# Reading a nanobody interface, one mutant at a time

A phenylalanine on one of the target's helices stands out at this site, with several nanobody side chains gathered around its ring. The target is a glucosamine-6-phosphate isomerase/6-phosphogluconolactonase from Slackia, and the binder is a 125-residue nanobody. Every structure and binding effect here is computed, not measured.

Target sequence: MQIMVAKDSEELAAYAADCVAEVVCEKPGCTLGFDVFPDGVDVYGQLSARYVEEALDFSRVAAFGVTESRVGRNDGGDDEAYPVRARLDAELFGATNIHSENVCTPGGAAADPHAVCAAFEAQIRLQGGIDTLILSLGPNGELGANVPGDFFSNETCYNEERGEFTMGIGTVMEARRIVVVASGAAYADIVNQAFYGPITPKVPASILQFHPNAIAVLDDAAFSACDAAQKLEEQEHHHHHHGEN

Starting nanobody: QVQLVESGGGSVQAGGSLRLSCAASGYTSSFYWMGWFRQAPGKEREGVAALNNGDGRTYYADSVKGRFTVSLDNAKNTVYLQMNSLKPEDTALYYCAADSRKSTSITTFFNAEYWGQGTQVTVSA

Predicted complex (target, then binder):
């Protein structure tokens, strides 16, 4: 798994935005997956600036949201909306030329959550899969709403405790490229566990170690536990030479 | 009845090598997923290495990349784990896992339908 360490959250956001912009330039009709980021991680402001300032063209892009809240309607109406879709529109899509009909989140008013999940998975397959999926690492190693547990989920599913639909871990791992983002010291321990620790469903993001084309984009603060552990290992590796010098 | 039987475990000093084998019996079809997990005392079971028989791709935990190699002999229904440059941290009970479902999803391996009883690997400092 590749690791990129930025100085701060601003540089981190620029790196992550560059990863997405590169795919849009190389394949204008690409399929992308988008998570939501915590405040202070401005990946989408950086990305929309490339539309405004560099004419990055989203008009042929297909976009899939990683999560969506369940709507409690059973008549197919959307008046209570898709709050994750609305957030993505406000933070990114509304500032670009992406066509609103090319954006899909894993949600709907249908009474049967399995039907919502199946329809979402079918839309991804019709697009030929996801070219680049950008993810925000959760505080306990979550990807989307895939929380620590006993098993890795497969396809898109509904997390009842969170009231959220989410791409499953299997869905995430089928993306051709994954960019996972974490910023700040609060993530330092979970970053070390996910990317240098055991591959286990107790840390959902640890599965990314098995992905052939995954990159973690971190700042110094988020990498700090990994950096300390590597320095300690290097000292132990060379300690028997210490007495000669 | 399908059985997975691991062998090749033992004790070795740090820097040494071991080769684990997992023979499958009671089934003549090829498995689509085969590979290895490990569990140290008091720790969670973790994924180590996997092989997809459909496309031949191999997968490794970052902690073992460059040191461990997973391979498969389809004629014998046997998966191997070559373990080089062993460290004390590699000490664990090593489990073979296999699944016959034709799926490209790595989660099929983590939710495998067949498991061995395990073979002990002990690495002394």
């Amino acid at each position: 798994m590749q690791i990129m360490v930025a100085k701060d959250s601003e540089e981190l956001a620029a790196y992550a935005a560059d990863c997405v912009a590169e795919v849009v330039c190389e394949k204008p009709g690409c399929t992308l997956g988008f998570d939501v980021f915590p405040d202070g991680v401005d990946v989408y402001g950086q990305l929309s600036a490339r539309y405004v300032e560099e004419a990055l063209d989203f008009s042929r892009v297909a976009a899939f949201g990683v999560t969506e809240s369940r709507v409690g309607r059973n008549d197919g109406g959307d008046d209570e909306a898709y709050p994750v879709r609305a957030r993505l529109d406000a933070e990114l899509f509304g500032a670009t030329n992406i066509h609103s009909e090319n954006v899909c989140t894993p949600g709907g008013a249908a009474a049967d959550p399995h039907a919502v999940c199946a329809a979402f998975e079918a839309q991804i397959r019709l697009q030929g899969g996801i070219d680049t999926l950008i993810l925000s690492l959760g505080p306990n190693g979550e990807l989307g709403a895939n929380v620590p547990g006993d098993f890795f989920s497969n396809e898109t599913c509904y997390n009842e405790e969170r009231g959220e639909f989410t791409m499953g871990i299997g869905t995430v791992m089928e993306a051709r490229r994954i960019v996972v983002v974490a910023s700040g010291a609060a993530y330092a321990d979970i970053v070390n566990q996910a990317f240098y620790g055991p591959i286990t469903p107790k840390v959902p993001a640890s599965i990314l170690q098995f992905h052939p084309n995954a990159i973690a984009v971190l700042d110094d603060a988020a990498f700090s536990a990994c950096d300390a552990a590597q320095k300690l290992e290097e000292q132990e590796h060379h300690h028997h030479h210490h007495g000669e010098n | 009845q399908v059985q997975l039987v691991e062998s090749g475990g033992g004790s070795v000093q740090a820097g040494g090598s071991l080769r684990l084998s997992c023979a499958a019996s009671g089934y003549t079809s090829s498995f689509y997923w085969m590979g290895w997990f490990r569990q140290a005392p008091g720790k969670e079971r973790e994924g180590v290495a996997a092989l997809n028989n459909g496309d031949g791709r191999t997968y490794y935990a970052d902690s073992v990349k460059g040191r461990f190699t997973v391979s498969l002999d389809n004629a014998k229904n046997t998966v191997y784990l070559q373990m080089n440059s062993l460290k004390p941290e590699d000490t664990a009970l090593y489990y073979c896992a296999a699944d016959s479902r034709k799926s490209t999803s790595i989660t099929t391996f983590f939710n495998a339908e067949y498991w061995g009883q395990g073979t002990q690997v002990t690495v002394s400092a």

That phenylalanine is the target's F210. Nearby lie helix residues I169, M173, E174 and I207, a loop spanning F151 to N154, and another loop carrying I199. Numbering runs sequentially along each chain, without an antibody scheme.

Mutations are always in the nanobody. Each mutant is made from, and compared with, the baseline: the best design so far.

## 1. Y59I+S105A

Q: In CDR2, Y59 rests against the target's F210; in CDR3, S105 hydrogen-bonds to its N154. Does Y59I+S105A hold on as well as the starting design?

A: No, it is predicted to hold far less well. I59 still meets F210, but A105 only grazes E174, and framework contacts with I199 and Q209 loosen. Losing the ring, the hydroxyl or both may be responsible.

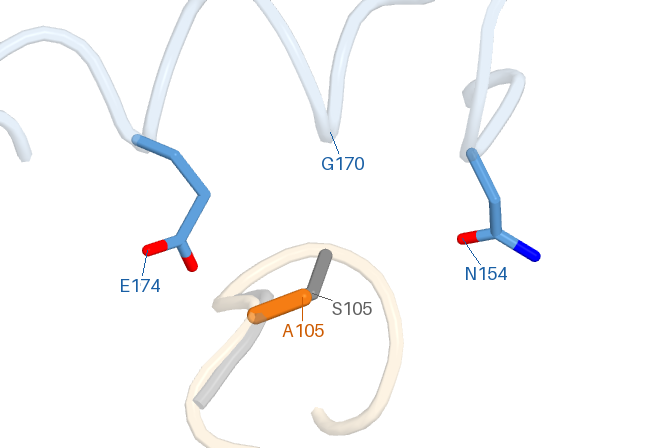
S105A beside the target's N154, G170 and E174, with the old side chain gray, the new one orange and target residues blue. The close-ups each come from a single predicted structure, whose polar contacts are dashed; some don't hold up in repeat predictions, and the text doesn't count them.

## 2. A50T+I106V

Q: A50 in CDR2 brushes the target's F210, while I106 in CDR3 nestles against M173, I207 and F210. What is the expected outcome of A50T+I106V?

A: Probably greatly diminished binding. No reliable bound arrangement emerges. Valine may underfill the hydrophobic patch, though threonine could also contribute.

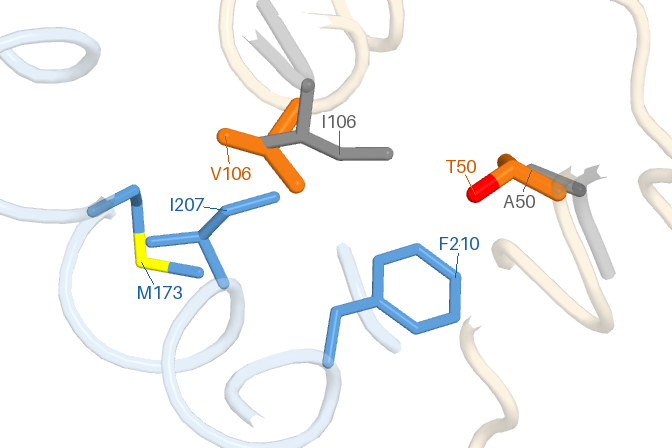
I106V and A50T with the target's M173, I207 and F210.

## 3. M34L+T107V

Q: M34 in CDR1 makes no lasting target contact. T107 in CDR3 touches the target's F152 and I169 and hydrogen-bonds to N154. How does M34L+T107V compare with the baseline?

A: It probably outperforms it, and becomes the new baseline. V107 gives up the hydrogen bond but fits against F152, S153, N154 and I169. Replacing a hydroxyl with a methyl plausibly suits these partly greasy surroundings. L34 makes no steady contact, but an indirect effect remains possible.

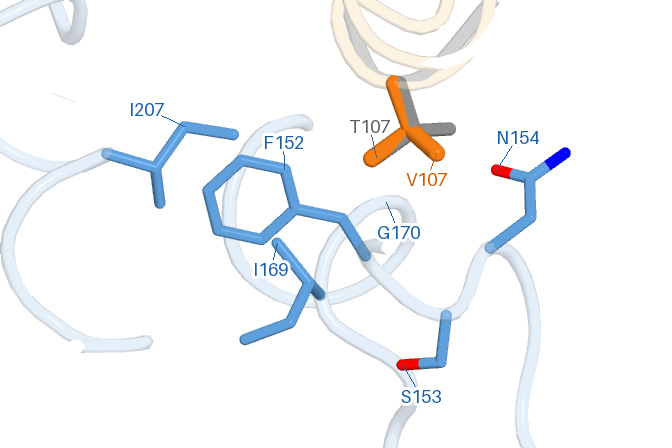
T107V among the target's F152, S153, N154, I169, G170 and I207.

## 4. Y59F+T104E

Q: Y59 leans on the target's F210, and T104 in CDR3 hydrogen-bonds to its E174. Does Y59F+T104E keep the baseline's grip?

A: No, the predicted grip is weaker. F59 retains the F210 contact, whereas E104 puts a negative charge near E174. Repulsion is a likely explanation, although the lost tyrosine hydroxyl may also matter.

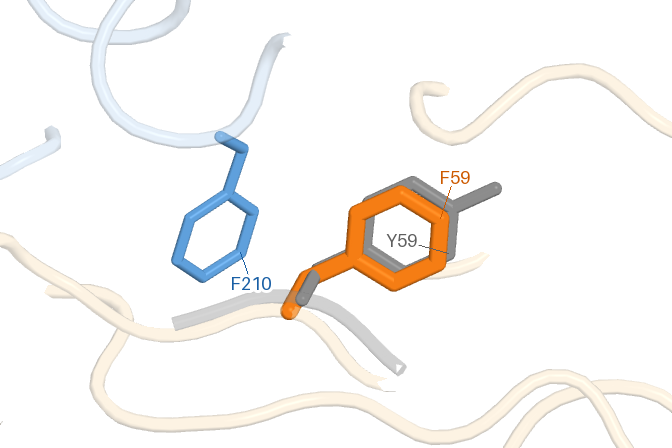
Y59F next to the target's F210.

## 5. R57K+V107S

Q: R57 in CDR2 has no steady partner on the target, while V107 sits against F152, S153, N154 and I169. What should be expected of R57K+V107S?

A: Probably much poorer binding. K57 also lacks a partner. S107 hydrogen-bonds to the backbone of S153 and G170 but leaves I169, and the nanobody's F109 slips off F210. The new polar bonds apparently cannot replace hydrophobic packing.

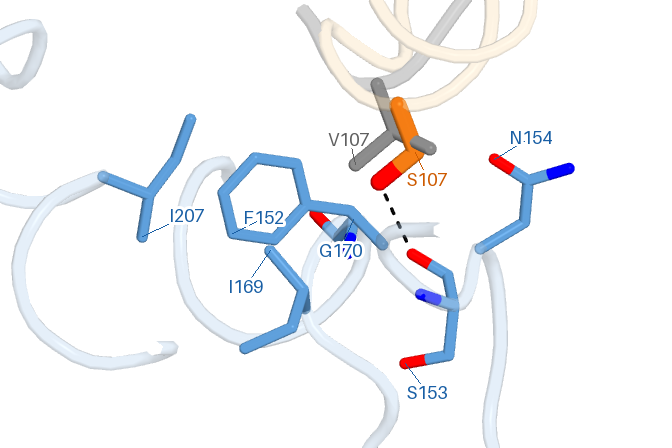
V107S with the target's F152, S153, N154, I169, G170 and I207.

## 6. F110Y+N111M

Q: In CDR3, F110 contacts the target's F152, I199, I207 and F210. N111 touches F151 and hydrogen-bonds to the F152 backbone. How does F110Y+N111M measure up?

A: It probably underperforms the baseline. Y110 keeps its neighbours, but M111 retains only F151, and the backbone bond between framework G47 and the target's I199 disappears. Methionine cannot replace the amide's hydrogen bond, and tyrosine's hydroxyl may sit poorly among nonpolar residues.

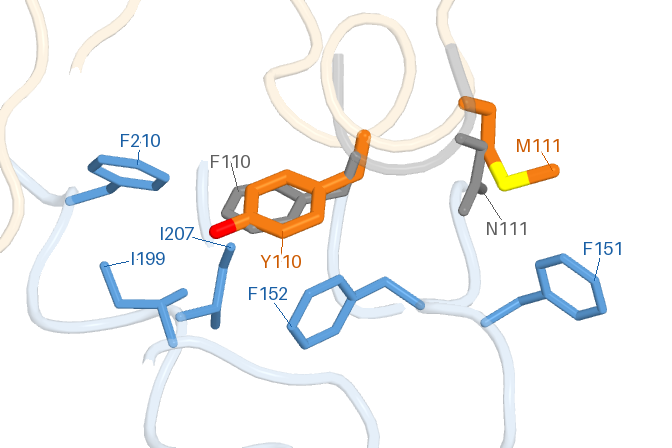
F110Y and N111M with the target's F151, F152, I199, I207 and F210.

## 7. F109N+F110Y

Q: F109 in CDR3 lies against the target's F210, and F110 against F152, I199, I207 and F210. Does F109N+F110Y hold on as well as before?

A: No, its modelled hold is far weaker, and it finds no dependable placement. Both mutations bring polar groups to a hydrophobic surface, which may be more than it tolerates.

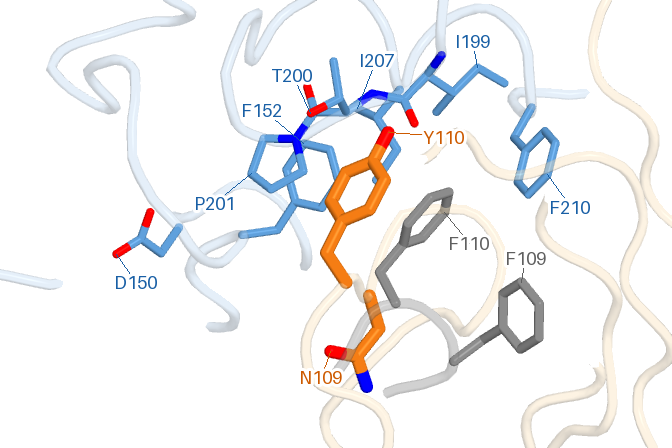
F110Y and F109N laid onto the baseline's pose, with the target's D150, F152, I199, T200, P201, I207 and F210.

## 8. S29G+V107Y

Q: S29 in CDR1 has no regular target contact; V107 touches F152, S153, N154 and I169. What is the likely result of S29G+V107Y?

A: Probably a large drop in binding. G29 remains uninvolved. Y107 stays on the F152 loop but misses I169, and the nanobody's N111 loses its bond to the F152 backbone. The ring seems too bulky for valine's niche.

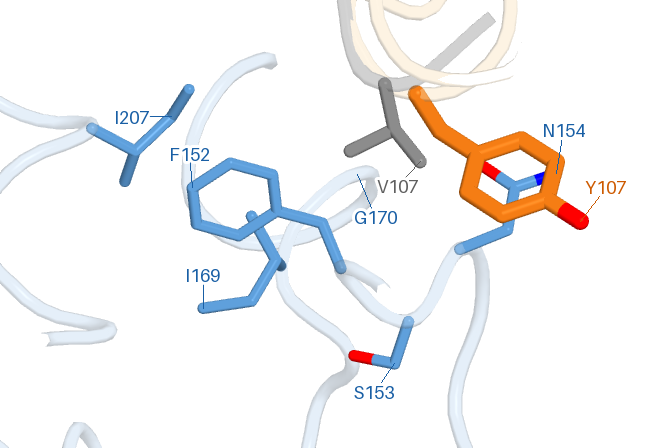
V107Y amid the target's F152, S153, N154, I169, G170 and I207.

## 9. Y59S+F109W

Q: Y59 and F109 both press against the target's F210. How does Y59S+F109W fare against the baseline?

A: It probably falls far short. Both replacements still reach F210, and V107 loses S153, so the contacts explain little. Serine may cover too little of the ring, or tryptophan may crowd it.

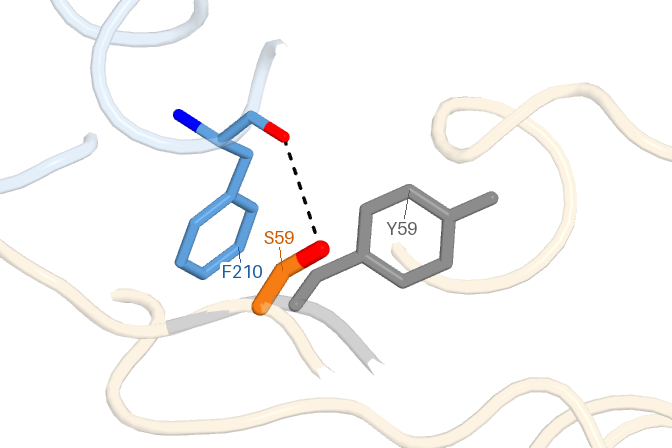
Y59S beside the target's F210.

## 10. T104N+V107W

Q: T104 hydrogen-bonds to the target's E174, and V107 fits between the F152 loop and I169. Does T104N+V107W hold on equally well?

A: No, it is computed to hold much less well. N104 has no steady contact. W107 hydrogen-bonds to the backbone of F152 and S153 but loses I169, while the bonds from S105 to N154 and N111 to F152 vanish. As with tyrosine, bulk probably displaces neighbouring residues.

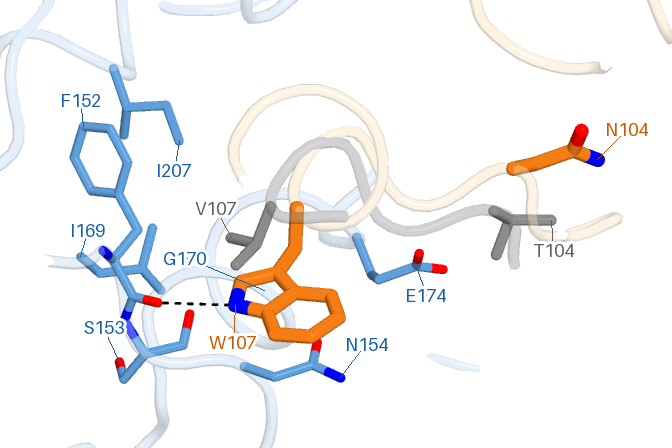
V107W and T104N with the target's F152, S153, N154, I169, G170, E174 and I207.

## 11. T108I+N111Q

Q: T108 in CDR3 makes no consistent target contact. N111 touches the target's F151 and bonds to the F152 backbone. What outcome is expected for T108I+N111Q?

A: Probably improved binding, so both mutations join the baseline. I108 grazes N154, and Q111 preserves asparagine's interactions. The longer amide may reach more comfortably, or isoleucine may steady the loop; the contacts do not settle which.

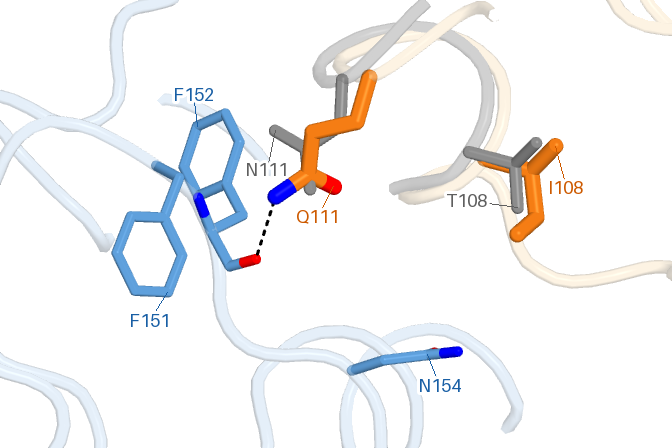
N111Q and T108I with the target's F151, F152 and N154.

## 12. Y59L+I106F

Q: Y59 meets the target's F210, as does I106, which also touches M173 and I207. How does Y59L+I106F compare with the baseline?

A: It probably does far worse. L59 stays on F210, but F106 keeps only M173 and I207. F109 also leaves F210, and the G47 bond to I199 breaks. A rigid ring at 106 may wedge the surfaces apart, though leucine could share the blame.

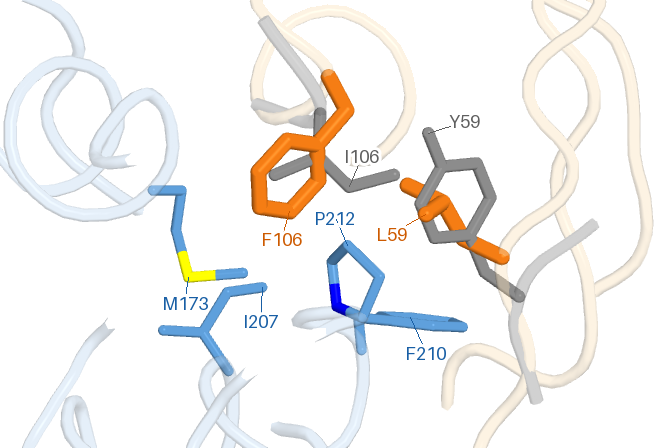
I106F and Y59L with the target's M173, I207, F210 and P212.

## 13. Y59L+I106Y

Q: From the same contacts, Y59 on the target's F210 and I106 on M173, I207 and F210, does Y59L+I106Y hold on as well as the baseline?

A: No, the predicted hold is far poorer. L59 reaches F210, but Y106 retains only M173. Q111 gains packing against F152, while framework contacts with I199 and Q209 go. Again a ring seems to fit badly, with leucine's share unresolved.

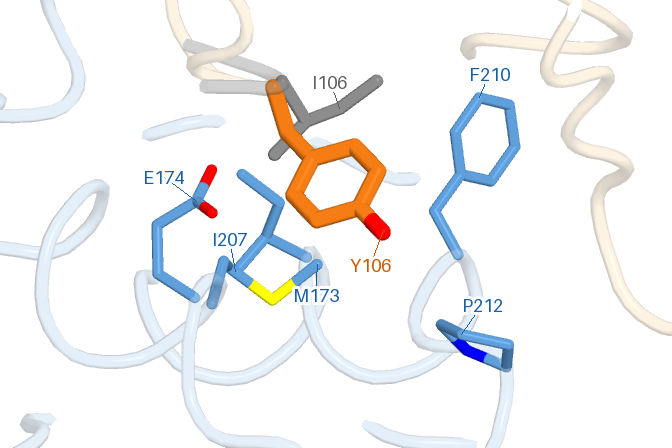
I106Y near the target's M173, E174, I207, F210 and P212.

## 14. A50L+S105P

Q: A50 skims the target's F210. S105 hydrogen-bonds to N154 and, through its backbone, to E174. What is the expected outcome of A50L+S105P?

A: Probably little change, and the baseline stays. L50 settles against F210, while P105 merely brushes N154. T104 loses its E174 bond and I106 leaves M173; V107 trades S153 for G170 and I207. Added packing may offset the missing hydrogen bonds.

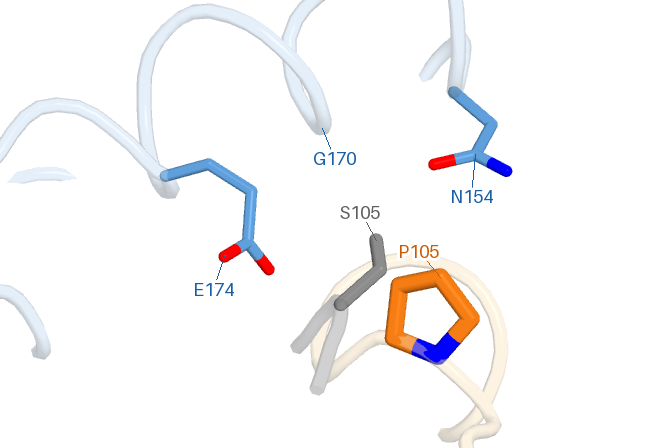
S105P with the target's N154, G170 and E174.

## 15. F109E+F110L

Q: F109 touches the target's F210, and F110 spans F152, I199, I207 and F210. Where does F109E+F110L stand relative to the baseline?

A: Probably far below it, with no trustworthy bound arrangement. Glutamate brings charge to a greasy surface, and leucine offers less area than phenylalanine. Either could undo the fit.

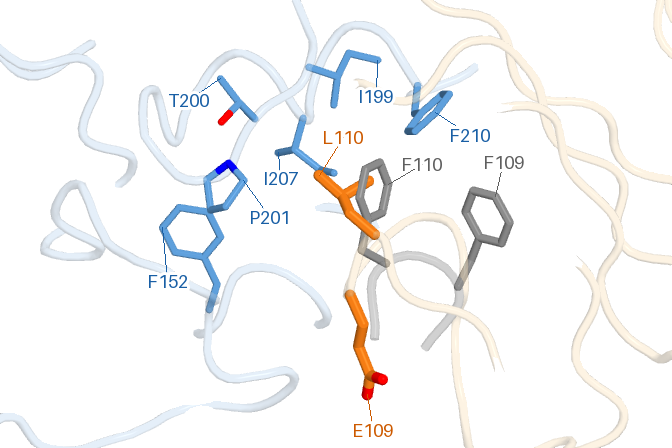
F110L and F109E with the target's F152, I199, T200, P201, I207 and F210.

## 16. D55N+F109I

Q: D55 in CDR2 has no stable target contact, while F109 rests on the target's F210. Does D55N+F109I hold on as well as before?

A: Yes, it is predicted to hold even better, and becomes the baseline. Neither new residue contacts the target steadily, and V107 exchanges S153 for G170. The contacts leave the gain unexplained, but a ring at 109 appears dispensable.

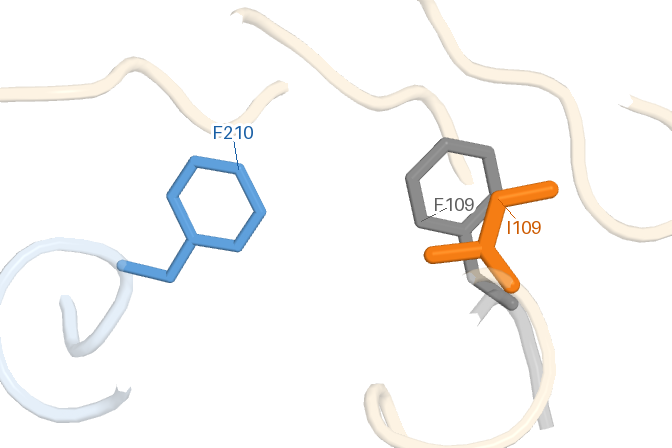
F109I and the target's F210.

## 17. A50Y+Q111W

Q: A50 lightly touches the target's F210; Q111 contacts F151 and bonds to the F152 backbone. What is expected of A50Y+Q111W?

A: Probably much weaker binding. Y50 presses on F210, and W111 keeps glutamine's interactions while adding packing on F152, but S105 loses its backbone bond to E174. The contacts hardly explain so large a drop; the big rings may strain the fit.

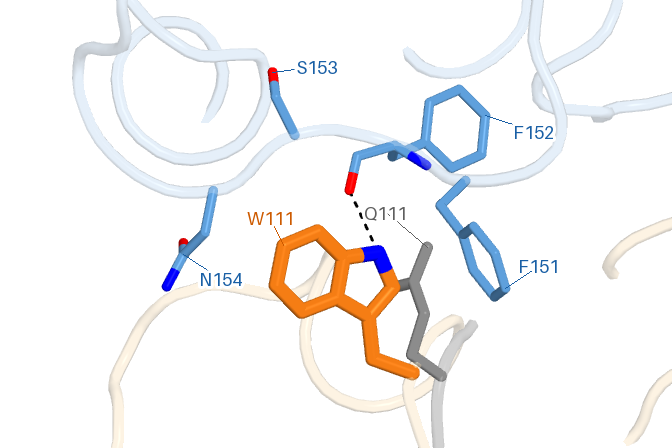
Q111W with the target's F151, F152, S153 and N154.

## The resulting design

Mutant 16 is the best overall, carrying M34L+D55N+T107V+T108I+F109I+N111Q. It is predicted to bind far better than the starting design, with a confidently modelled interface.

Final nanobody: QVQLVESGGGSVQAGGSLRLSCAASGYTSSFYWLGWFRQAPGKEREGVAALNNGNGRTYYADSVKGRFTVSLDNAKNTVYLQMNSLKPEDTALYYCAADSRKSTSIVIIFQAEYWGQGTQVTVSA

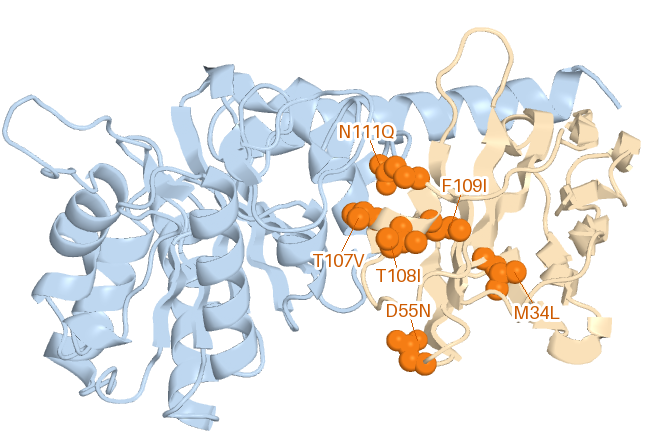
The final complex, with the target pale blue, the nanobody pale orange and side chains that differ from the start as orange spheres.

## What this target wants

Because the mutations come in pairs, preferences at single positions are inferences.

The predictions favor a closely fitted hydrophobic core in CDR3: phenylalanine at 110 against the target's F152, I199, I207 and F210, isoleucine at 106 against M173 and F210, and valine at 107 between F152 and I169. Tyrosine at 59 also meets F210, and every mutant replacing it scores lower. Isoleucine suits 108 and 109 without making firm contact.

Around this core, they favor an amide at 111 bonding to the target's F152 backbone, and small hydroxyl side chains at 104 and 105 facing E174 and N154, although added packing may substitute for the latter bonds. The framework contributes too, with G47 and A61 at the target's I199, and D62 at M1 and Q209.

The predictions argue against rings at 106 or 107, smaller side chains at those positions, polar groups at 109 or 110, and negative charge near the target's E174. New hydrogen bonds or extra bulk seem to offer little when they disturb the core.